Researcher: The target is the bacterial putative N-acetyltransferase YsnE: MSLKILYTDSTNIDFIRLIKLLDDDLNERYGELQKQYDKHNKVDYINDVVIIYNDEVPVACGAFKEHNIDAIELKRIFVTKENRRQGLSKLIISELEKLGRNKGYKYALLETGIKQHEAINLYRSTGYKIIENYEPYRGNSNSVCMEKHL

The starting binder is a nanobody: EVQLVESGGGLVQPGGSLTLSCAASGSSIGSSTKAWYRQAPGKKRELVAGIYSGGSLYYMDSVKGRFTISRDNAKNSVYLQMNSLRAEDTAVYYCAAIVPRRGYAIQYWGQGTLVTVSS

Backbone model:
Amino acid sequence: MSLKILYTDSTNIDFIRLIKLLDDDLNERYGELQKQYDKHNKVDYINDVVIIYNDEVPVACGAFKEHNIDAIELKRIFVTKENRRQGLSKLIISELEKLGRNKGYKYALLETGIKQHEAINLYRSTGYKIIENYEPYRGNSNSVCMEKHL
Amino acid sequence: EVQLVESGGGLVQPGGSLTLSCAASGSSIGSSTKAWYRQAPGKKRELVAGIYSGGSLYYMDSVKGRFTISRDNAKNSVYLQMNSLRAEDTAVYYCAAIVPRRGYAIQYWGQGTLVTVSS
């Protein structure tokens, strides 16, 4: 096992493939609602992407966008099914936080589903705290927003 | 050190064809993932087509059926056959490779080759 980290953007071909796997996994879990959502999504450009390779195979990714001058929002954190439960999610989060801190941001934000108990526990274990929902999630009882000082 | 050198760009009429070539050299370049990107004036660079190390292919929607990516691993080269060219295909085209290193990976870029589609 040989882990390697790439810092890149959302045009990276391996990121695009990993995001397709993420979308497929979500479609299998959530059916027609997610399928309808995917039809209307276009791939937005994201400047800040991290990919993890294991033996030259891309196995995990994550990204962030600027939320405001002081904060980033973590997005698109994914680990392939075969590589889960090996600390890769924590590694992706740590690398994104480092990149955001090095760029001068003070806070990292995220949104996740209220039923995503494993994800919420993961973020808490890395220092995130639940906060009041920010836009566009205000009023959405299915969303949980969290924050960490970088 | 990995080097990527593109060639084959030029001026072509709408509906015409061009073949872009990318010669790659350097250690660990072999069957690594290769891709073609393009950047039109005032726009961000975008992925056009790619060939993964295992041989599977990627194409952006607007070029499917018109462009074909291929490779020759013995020559460390990757090609982009562009058919039915349109004005919106005008851009600088870049070859890229993802090359693993110890503890990290690097995406290498060529210098670019200009493709102009104009009457």
């Amino acid at each position: 096992m040989s882990l390697k980290i790439l810092y890149t953007d959302s045009t990276n071909i391996d990121f695009i493939r990993l995001i397709k796997l993420l979308d497929d996994d979500l479609n299998e879990r959530y059916g027609e609602l997610q399928k309808q959502y995917d039809k209307h999504n276009k791939v937005d450009y994201i400047n800040d992407v991290v990919i993890i390779y294991n033996d030259e195979v891309p196995v995990a990714c994550g990204a962030f966008k600027e939320h405001n001058i002081d904060a980033i929002e973590l997005k698109r954190i994914f680990v392939t099914k075969e590589n889960r439960r090996q600390g890769l999610s924590k590694l992706i989060i740590s690398e994104l936080e480092k990149l955001g801190r090095n760029k001068g941001y003070k806070y990292a934000l995220l949104e996740t589903g209220i039923k995503q108990h494993e994800a919420i526990n993961l973020y808490r274990s890395t220092g995130y705290k639940i906060i009041e929902n920010y836009e566009p999630y205000r009023g959405n009882s299915n969303s949980v927003c969290m924050e960490k000082h970088l | 050190e990995v080097q990527l050198v593109e060639s084959g760009g030029g001026l072509v009429q709408p509906g015409g064809s061009l073949t872009l070539s990318c010669a790659a050299s350097g250690s660990s370049i072999g069957s690594s993932t290769k891709a073609w990107y393009r950047q039109a004036p005032g726009k961000k660079r975008e992925l056009v087509a790619g060939i993964y190390s295992g041989g599977s292919l990627y194409y952006m929607d607007s070029v499917k059926g018109r462009f074909t990516i291929s490779r020759d691993n013995a020559k460390n080269s990757v090609y982009l056959q562009m058919n039915s060219l349109r004005a919106e295909d005008t851009a600088v085209y870049y070859c890229a490779a993802i090359v693993p290193r110890r503890g990290y990976a690097i995406q290498y870029w060529g210098q670019g080759t200009l493709v102009t589609v104009s009457s």

Where does it sit?

Modeller: The structures and binding outcomes here are all computed predictions, with nothing measured. Numbering is sequential along each chain and follows no antibody scheme.

The binder's framework Leu47 and CDR2 residues Tyr52 and Tyr58 gather around Ile13 on a target helix. CDR3 lies along the target strand carrying Lys4, Ile5 and Leu6. Framework Tyr37 and Lys44 meet target loop residues Thr11 and Tyr45, respectively.

Researcher: Gly50 in CDR2 just grazes target Ile13. Does Gly50Thr reduce predicted binding?

Modeller: Yes, it reduces it, and the variant has no reliable placement on the target. A branched side chain probably takes up room that Ile13 needs. The starting design remains the running best.

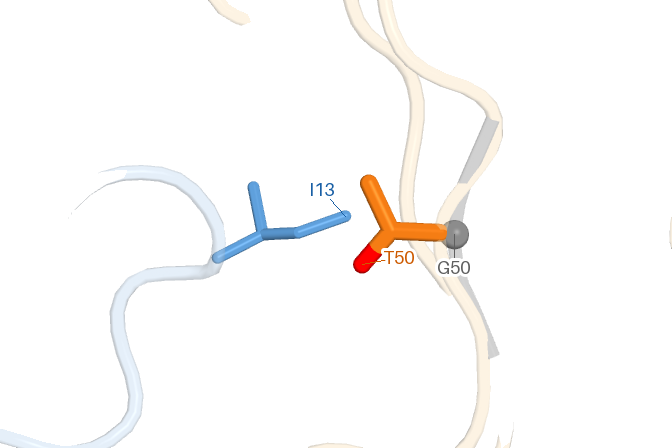
Gly50Thr overlaid on the earlier pose beside target Ile13, with the old residue gray, the new one orange and the target's blue. In every panel, a dashed line is a polar contact in that particular model; the description keeps to bonds found in a majority of the models.

Researcher: Ala105 in CDR3 shares a backbone hydrogen bond with target Ile5 and rests against Leu6 and Tyr53. What happens to binding with Ala105Val?

Modeller: It is predicted to improve. Valine keeps those contacts and also reaches target Lys4. Its extra methyl groups likely fill the space better, and its preference for an extended backbone suits strand pairing. This becomes the running best.

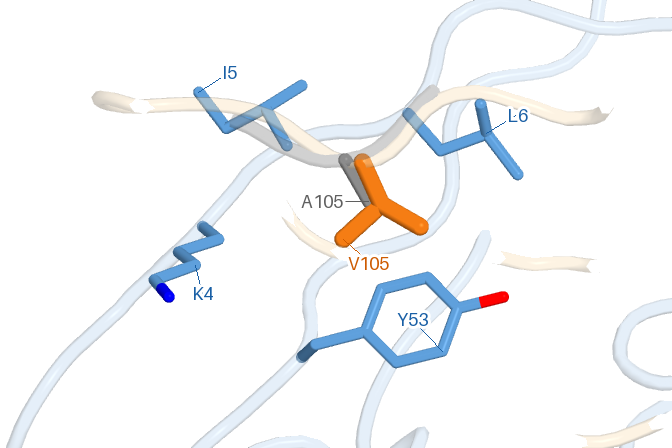
Ala105Val with target Lys4, Ile5, Leu6 and Tyr53.

Researcher: Binder Tyr52 lies against target Ile13 and Arg17 and hydrogen-bonds to the Ile13 backbone, while Gly103 in CDR3 brushes target Lys4 and Ile5. Is binding diminished in the Tyr52Leu/Gly103Glu variant?

Modeller: Yes, greatly diminished in the prediction, with no convincing bound arrangement. Leucine cannot supply tyrosine's hydrogen bond, and glutamate may fit poorly beside the strand, but their effects cannot be separated. Neither is kept.

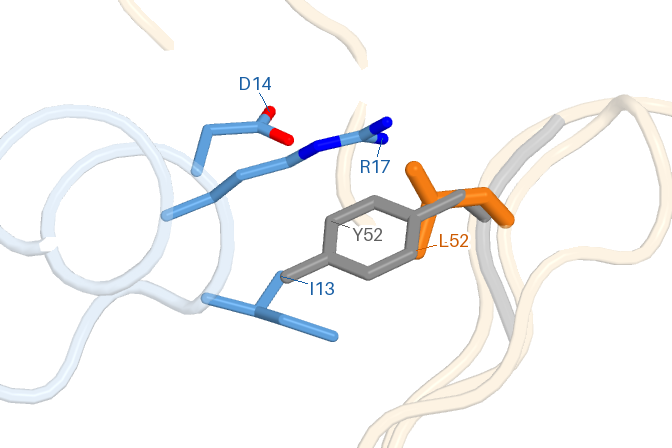
Tyr52Leu overlaid on the earlier pose, with target Ile13, Asp14 and Arg17.

Researcher: In CDR3, Arg101 lightly touches target Lys4, and Val105 sits among Lys4, Leu6 and Tyr53. If you tried Arg101Tyr/Val105Trp, what would you anticipate?

Modeller: A steep decline in predicted binding, so both are dropped. The complex is too uncertain to read contacts from. Tryptophan is plausibly too bulky for valine's place, though the new tyrosine may contribute.

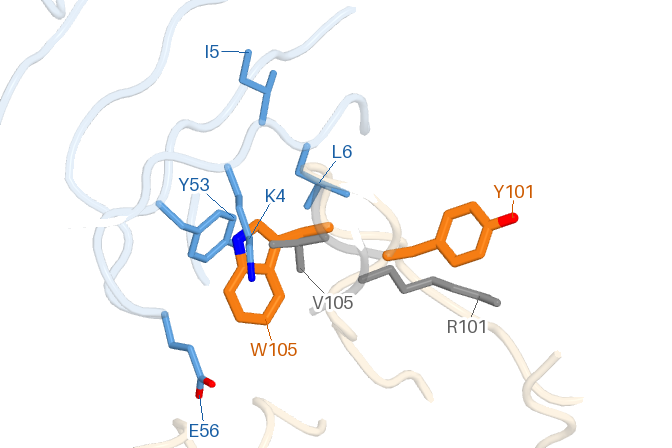
Arg101Tyr/Val105Trp with target Lys4, Ile5, Leu6, Tyr53 and Glu56.

Researcher: Ser28 in CDR1 has no consistent target contact, whereas Val105 lies against the target strand. Does Ser28Thr/Val105Ala reduce binding?

Modeller: Yes, predicted binding drops sharply, and the running best stands. Alanine keeps the backbone bond but loses target Lys4. Binder Tyr58 gains contact with target Ile13 as binder Thr33 loses it, and binder Gln107 gains a hydrogen bond to target Thr8. Undoing the valine likely matters, but this loss exceeds the earlier gain, so Ser28Thr may share the blame.

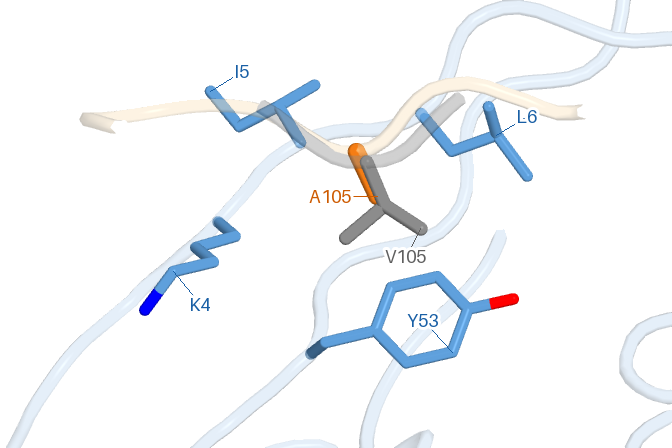
Val105Ala with target Lys4, Ile5, Leu6 and Tyr53.

Researcher: Ile98 in CDR3 skims target Asn12, Ile13, Asp14 and Tyr53, and binder Tyr52 leans on the helix. What happens if we go with Tyr52Arg/Ile98Leu?

Modeller: Modelled binding gets much weaker, with no dependable placement, and neither is retained. Arginine near target Arg17 could be repelled, and leucine's different branching could disturb the fit.

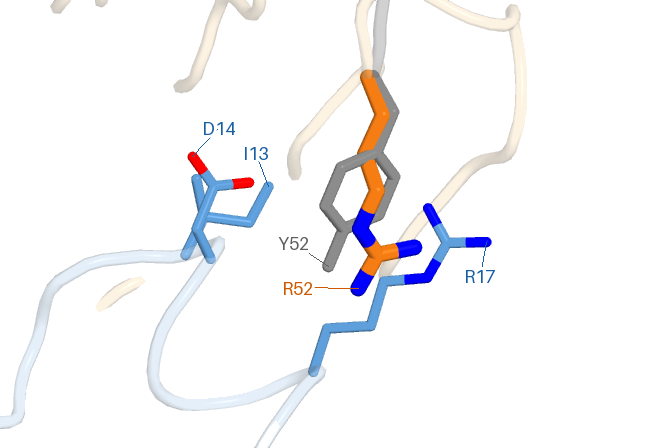
Tyr52Arg overlaid on the earlier pose, with target Ile13, Asp14 and Arg17.

Researcher: Binder Arg101 still grazes target Lys4, and Val105 contacts target Lys4, Leu6 and Tyr53. Is binding diminished in the Arg101Gly/Val105Leu variant?

Modeller: Yes, the prediction is heavily diminished, so the pair is discarded. Yet both positions keep their contacts. Target Ile13 again trades binder Thr33 for Tyr58, and binder Gln107 gains a bond to target Thr8. These contacts do not explain so large a loss.

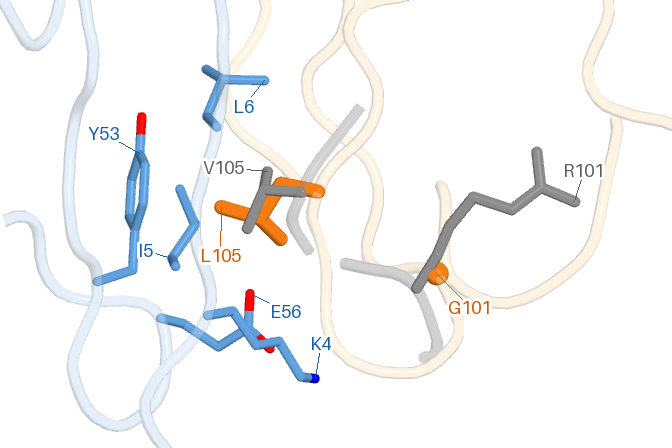
Arg101Gly/Val105Leu with target Lys4, Ile5, Leu6, Tyr53 and Glu56.

Researcher: Lys34 in CDR1 makes no lasting contact with the target. What would you anticipate from Lys34Val?

Modeller: An improvement in predicted binding. Valine makes no lasting contact either, but binder Tyr37 gains a hydrogen bond to the backbone of target Ile13. The effect seems indirect, perhaps through steadying the binder strand that carries Tyr37. Lys34Val joins Ala105Val in the running best.

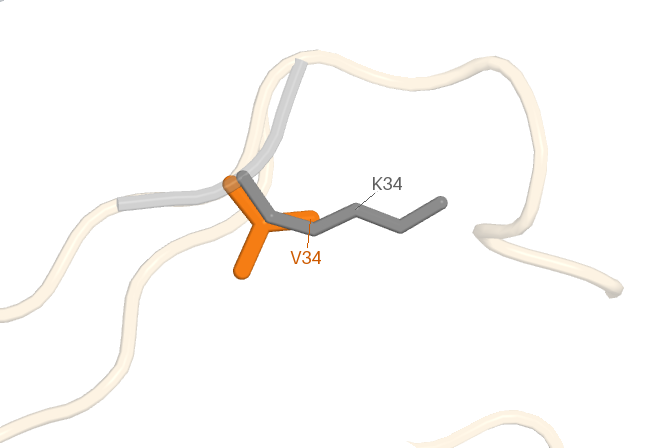
Lys34Val, with no target residue near enough to draw.

Researcher: Binder Ile98 has only glancing contacts with target Asn12, Ile13, Asp14 and Tyr53. Does Ile98Val reduce binding?

Modeller: Yes, it reduces computed binding. Valine settles against target Tyr53, but the bond from binder Tyr37 to target Ile13 disappears. Isoleucine's extra carbon may help seat the neighbouring interface, and Ile98 stays.

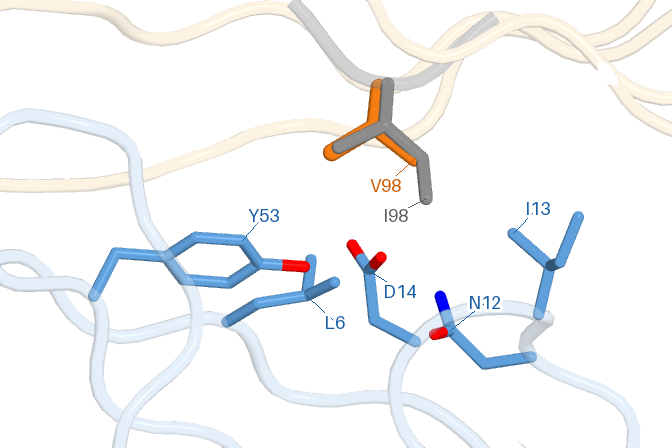
Ile98Val with target Leu6, Asn12, Ile13, Asp14 and Tyr53.

Researcher: Binder Tyr52 still covers target Ile13 and Arg17 and bonds to the Ile13 backbone. What happens with Tyr52Ile alone?

Modeller: Binding is expected to get weaker. Isoleucine touches both residues but loses the hydrogen bond, suggesting that the hydroxyl, the broad ring or both add something beyond simple hydrophobic contact. Tyrosine is retained.

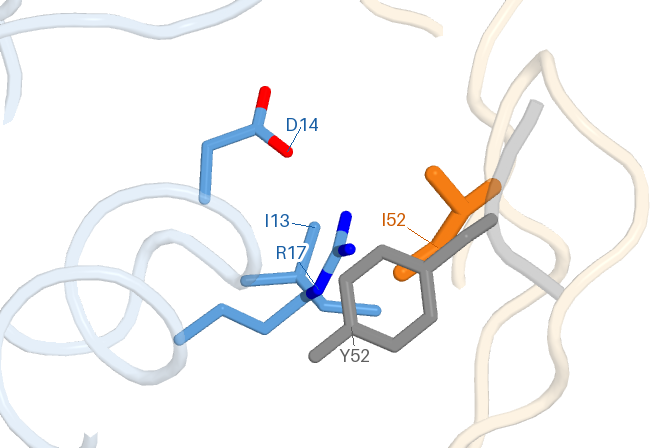
Tyr52Ile with target Ile13, Asp14 and Arg17.

Researcher: In CDR3, Arg102 has no stable target contact and Gly103 only brushes target Lys4. Is binding diminished in the Arg102Gly/Gly103Met variant?

Modeller: No, it is predicted to be enhanced. The Gly102 backbone hydrogen-bonds to target Lys4, Met103 pairs backbones with target Ile5, and binder Tyr104 now rests on target Tyr7. Moving the glycine may let the loop follow the strand more closely, and removing arginine may ease repulsion near Lys4. Neither mutation can take the credit alone, and both enter the running best.

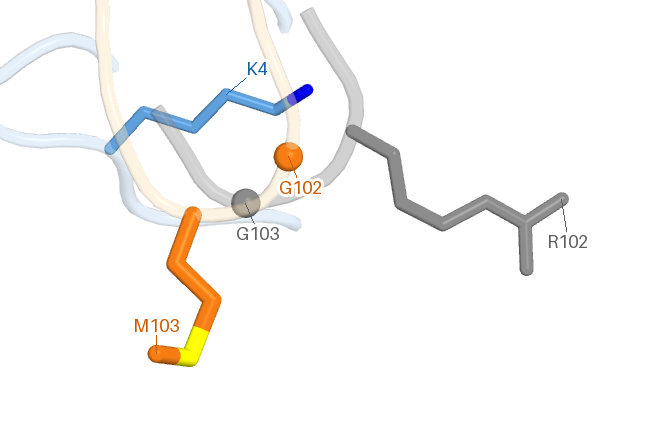
Arg102Gly/Gly103Met with target Lys4.

Researcher: Gln107 in CDR3 hydrogen-bonds to target Thr8 and Asn12. If you tried Gln107Asp, what would you expect?

Modeller: A large decline in predicted binding, with no trustworthy complex. Aspartate is shorter, charged and lacks glutamine's donor amide, so it probably cannot bridge those two residues. Gln107 stays.

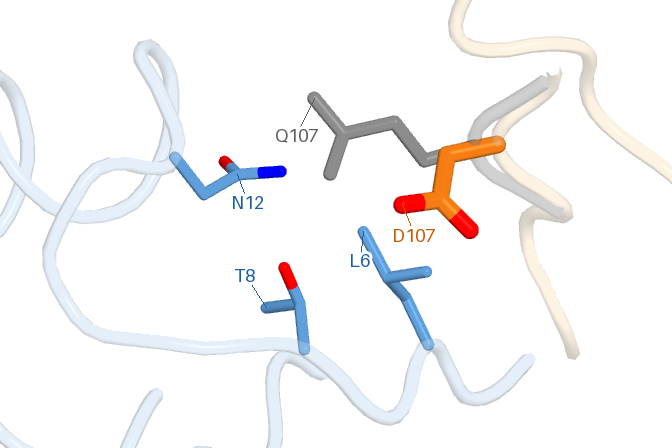
Gln107Asp overlaid on the earlier pose, with target Leu6, Thr8 and Asn12.

Researcher: Ala35 in CDR1 sits just within reach of target Ile13. Does Ala35Ile reduce binding?

Modeller: Yes, modelled binding falls severely, and the binder's position becomes uncertain. The larger side chain likely crowds Ile13 or the binder residues around it. Alanine is kept.

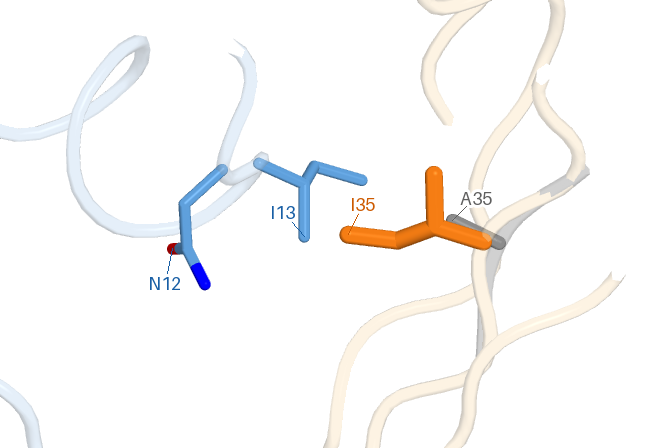
Ala35Ile overlaid on the earlier pose, with target Asn12 and Ile13.

Researcher: Binder Gly50 also lies at the edge of target Ile13. What happens if we go with Gly50Phe?

Modeller: Predicted binding gets far weaker, and no clear binding mode emerges. Together with the threonine result, this suggests that glycine's value is the space it leaves. The running best is unchanged.

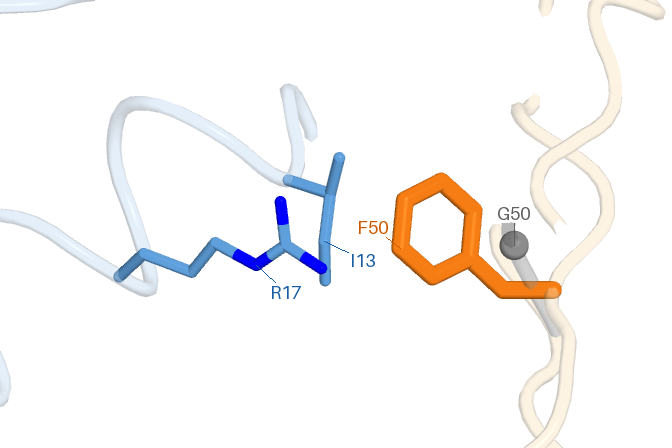
Gly50Phe with target Ile13 and Arg17.

Researcher: Binder Val105 bonds to target Ile5 and meets Lys4, Leu6 and Tyr53, while its CDR3 neighbour Ile106 grazes target Leu6. Is binding diminished in the Val105Leu/Ile106Phe variant?

Modeller: Yes, strongly diminished in the prediction, with no reliable placement, so neither is adopted. Both variants containing Leu105 fare badly, hinting that leucine suits this spot less than valine, although each carries a second mutation.

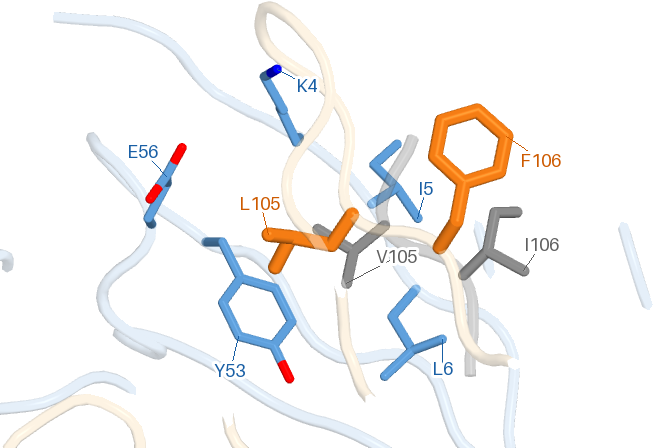
Val105Leu/Ile106Phe overlaid on the earlier pose, with target Lys4, Ile5, Leu6, Tyr53 and Glu56.

Researcher: Which design ranks best overall?

Modeller: The Lys34Val/Arg102Gly/Gly103Met/Ala105Val variant. Its predicted binding is far better than the starting design's, with moderate confidence in the interface. Its sequence is: EVQLVESGGGLVQPGGSLTLSCAASGSSIGSSTVAWYRQAPGKKRELVAGIYSGGSLYYMDSVKGRFTISRDNAKNSVYLQMNSLRAEDTAVYYCAAIVPRGMYVIQYWGQGTLVTVSS

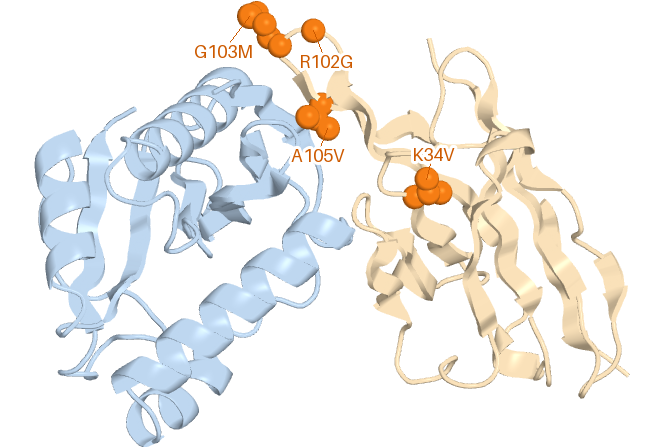
The final complex, with the target pale blue, the binder pale orange and side chains that differ from the start as orange spheres.

Researcher: What does this target want from a binder?

Modeller: The predictions favor a CDR3 that pairs backbones with target Ile5, through binder positions 103 and 105. They prefer compact, branched valine at 105, against target Lys4, Leu6 and Tyr53, and Gly102 with Met103, alongside Tyr104 on target Tyr7. Position 107 favors glutamine, whose neutral amide reaches target Thr8 and Asn12.

Around target Ile13, the best design has hydrophobic Leu47 and aromatic Tyr52 and Tyr58, with small Ala35 and Gly50 apparently leaving room. Isoleucine is preferred at binder position 98, and valine at 34 despite its lack of direct contact. The framework adds Tyr37 on target Thr11, Lys44 on target Tyr45, and a salt bridge from Arg45 to target Asp9.

In the binder, the predictions disfavor bulk at 35 or 50, shortening Ile98, replacing Tyr52 and putting aspartate at 107. Side chains larger than valine at 105 also look unfavorable, though that evidence comes only from paired mutations.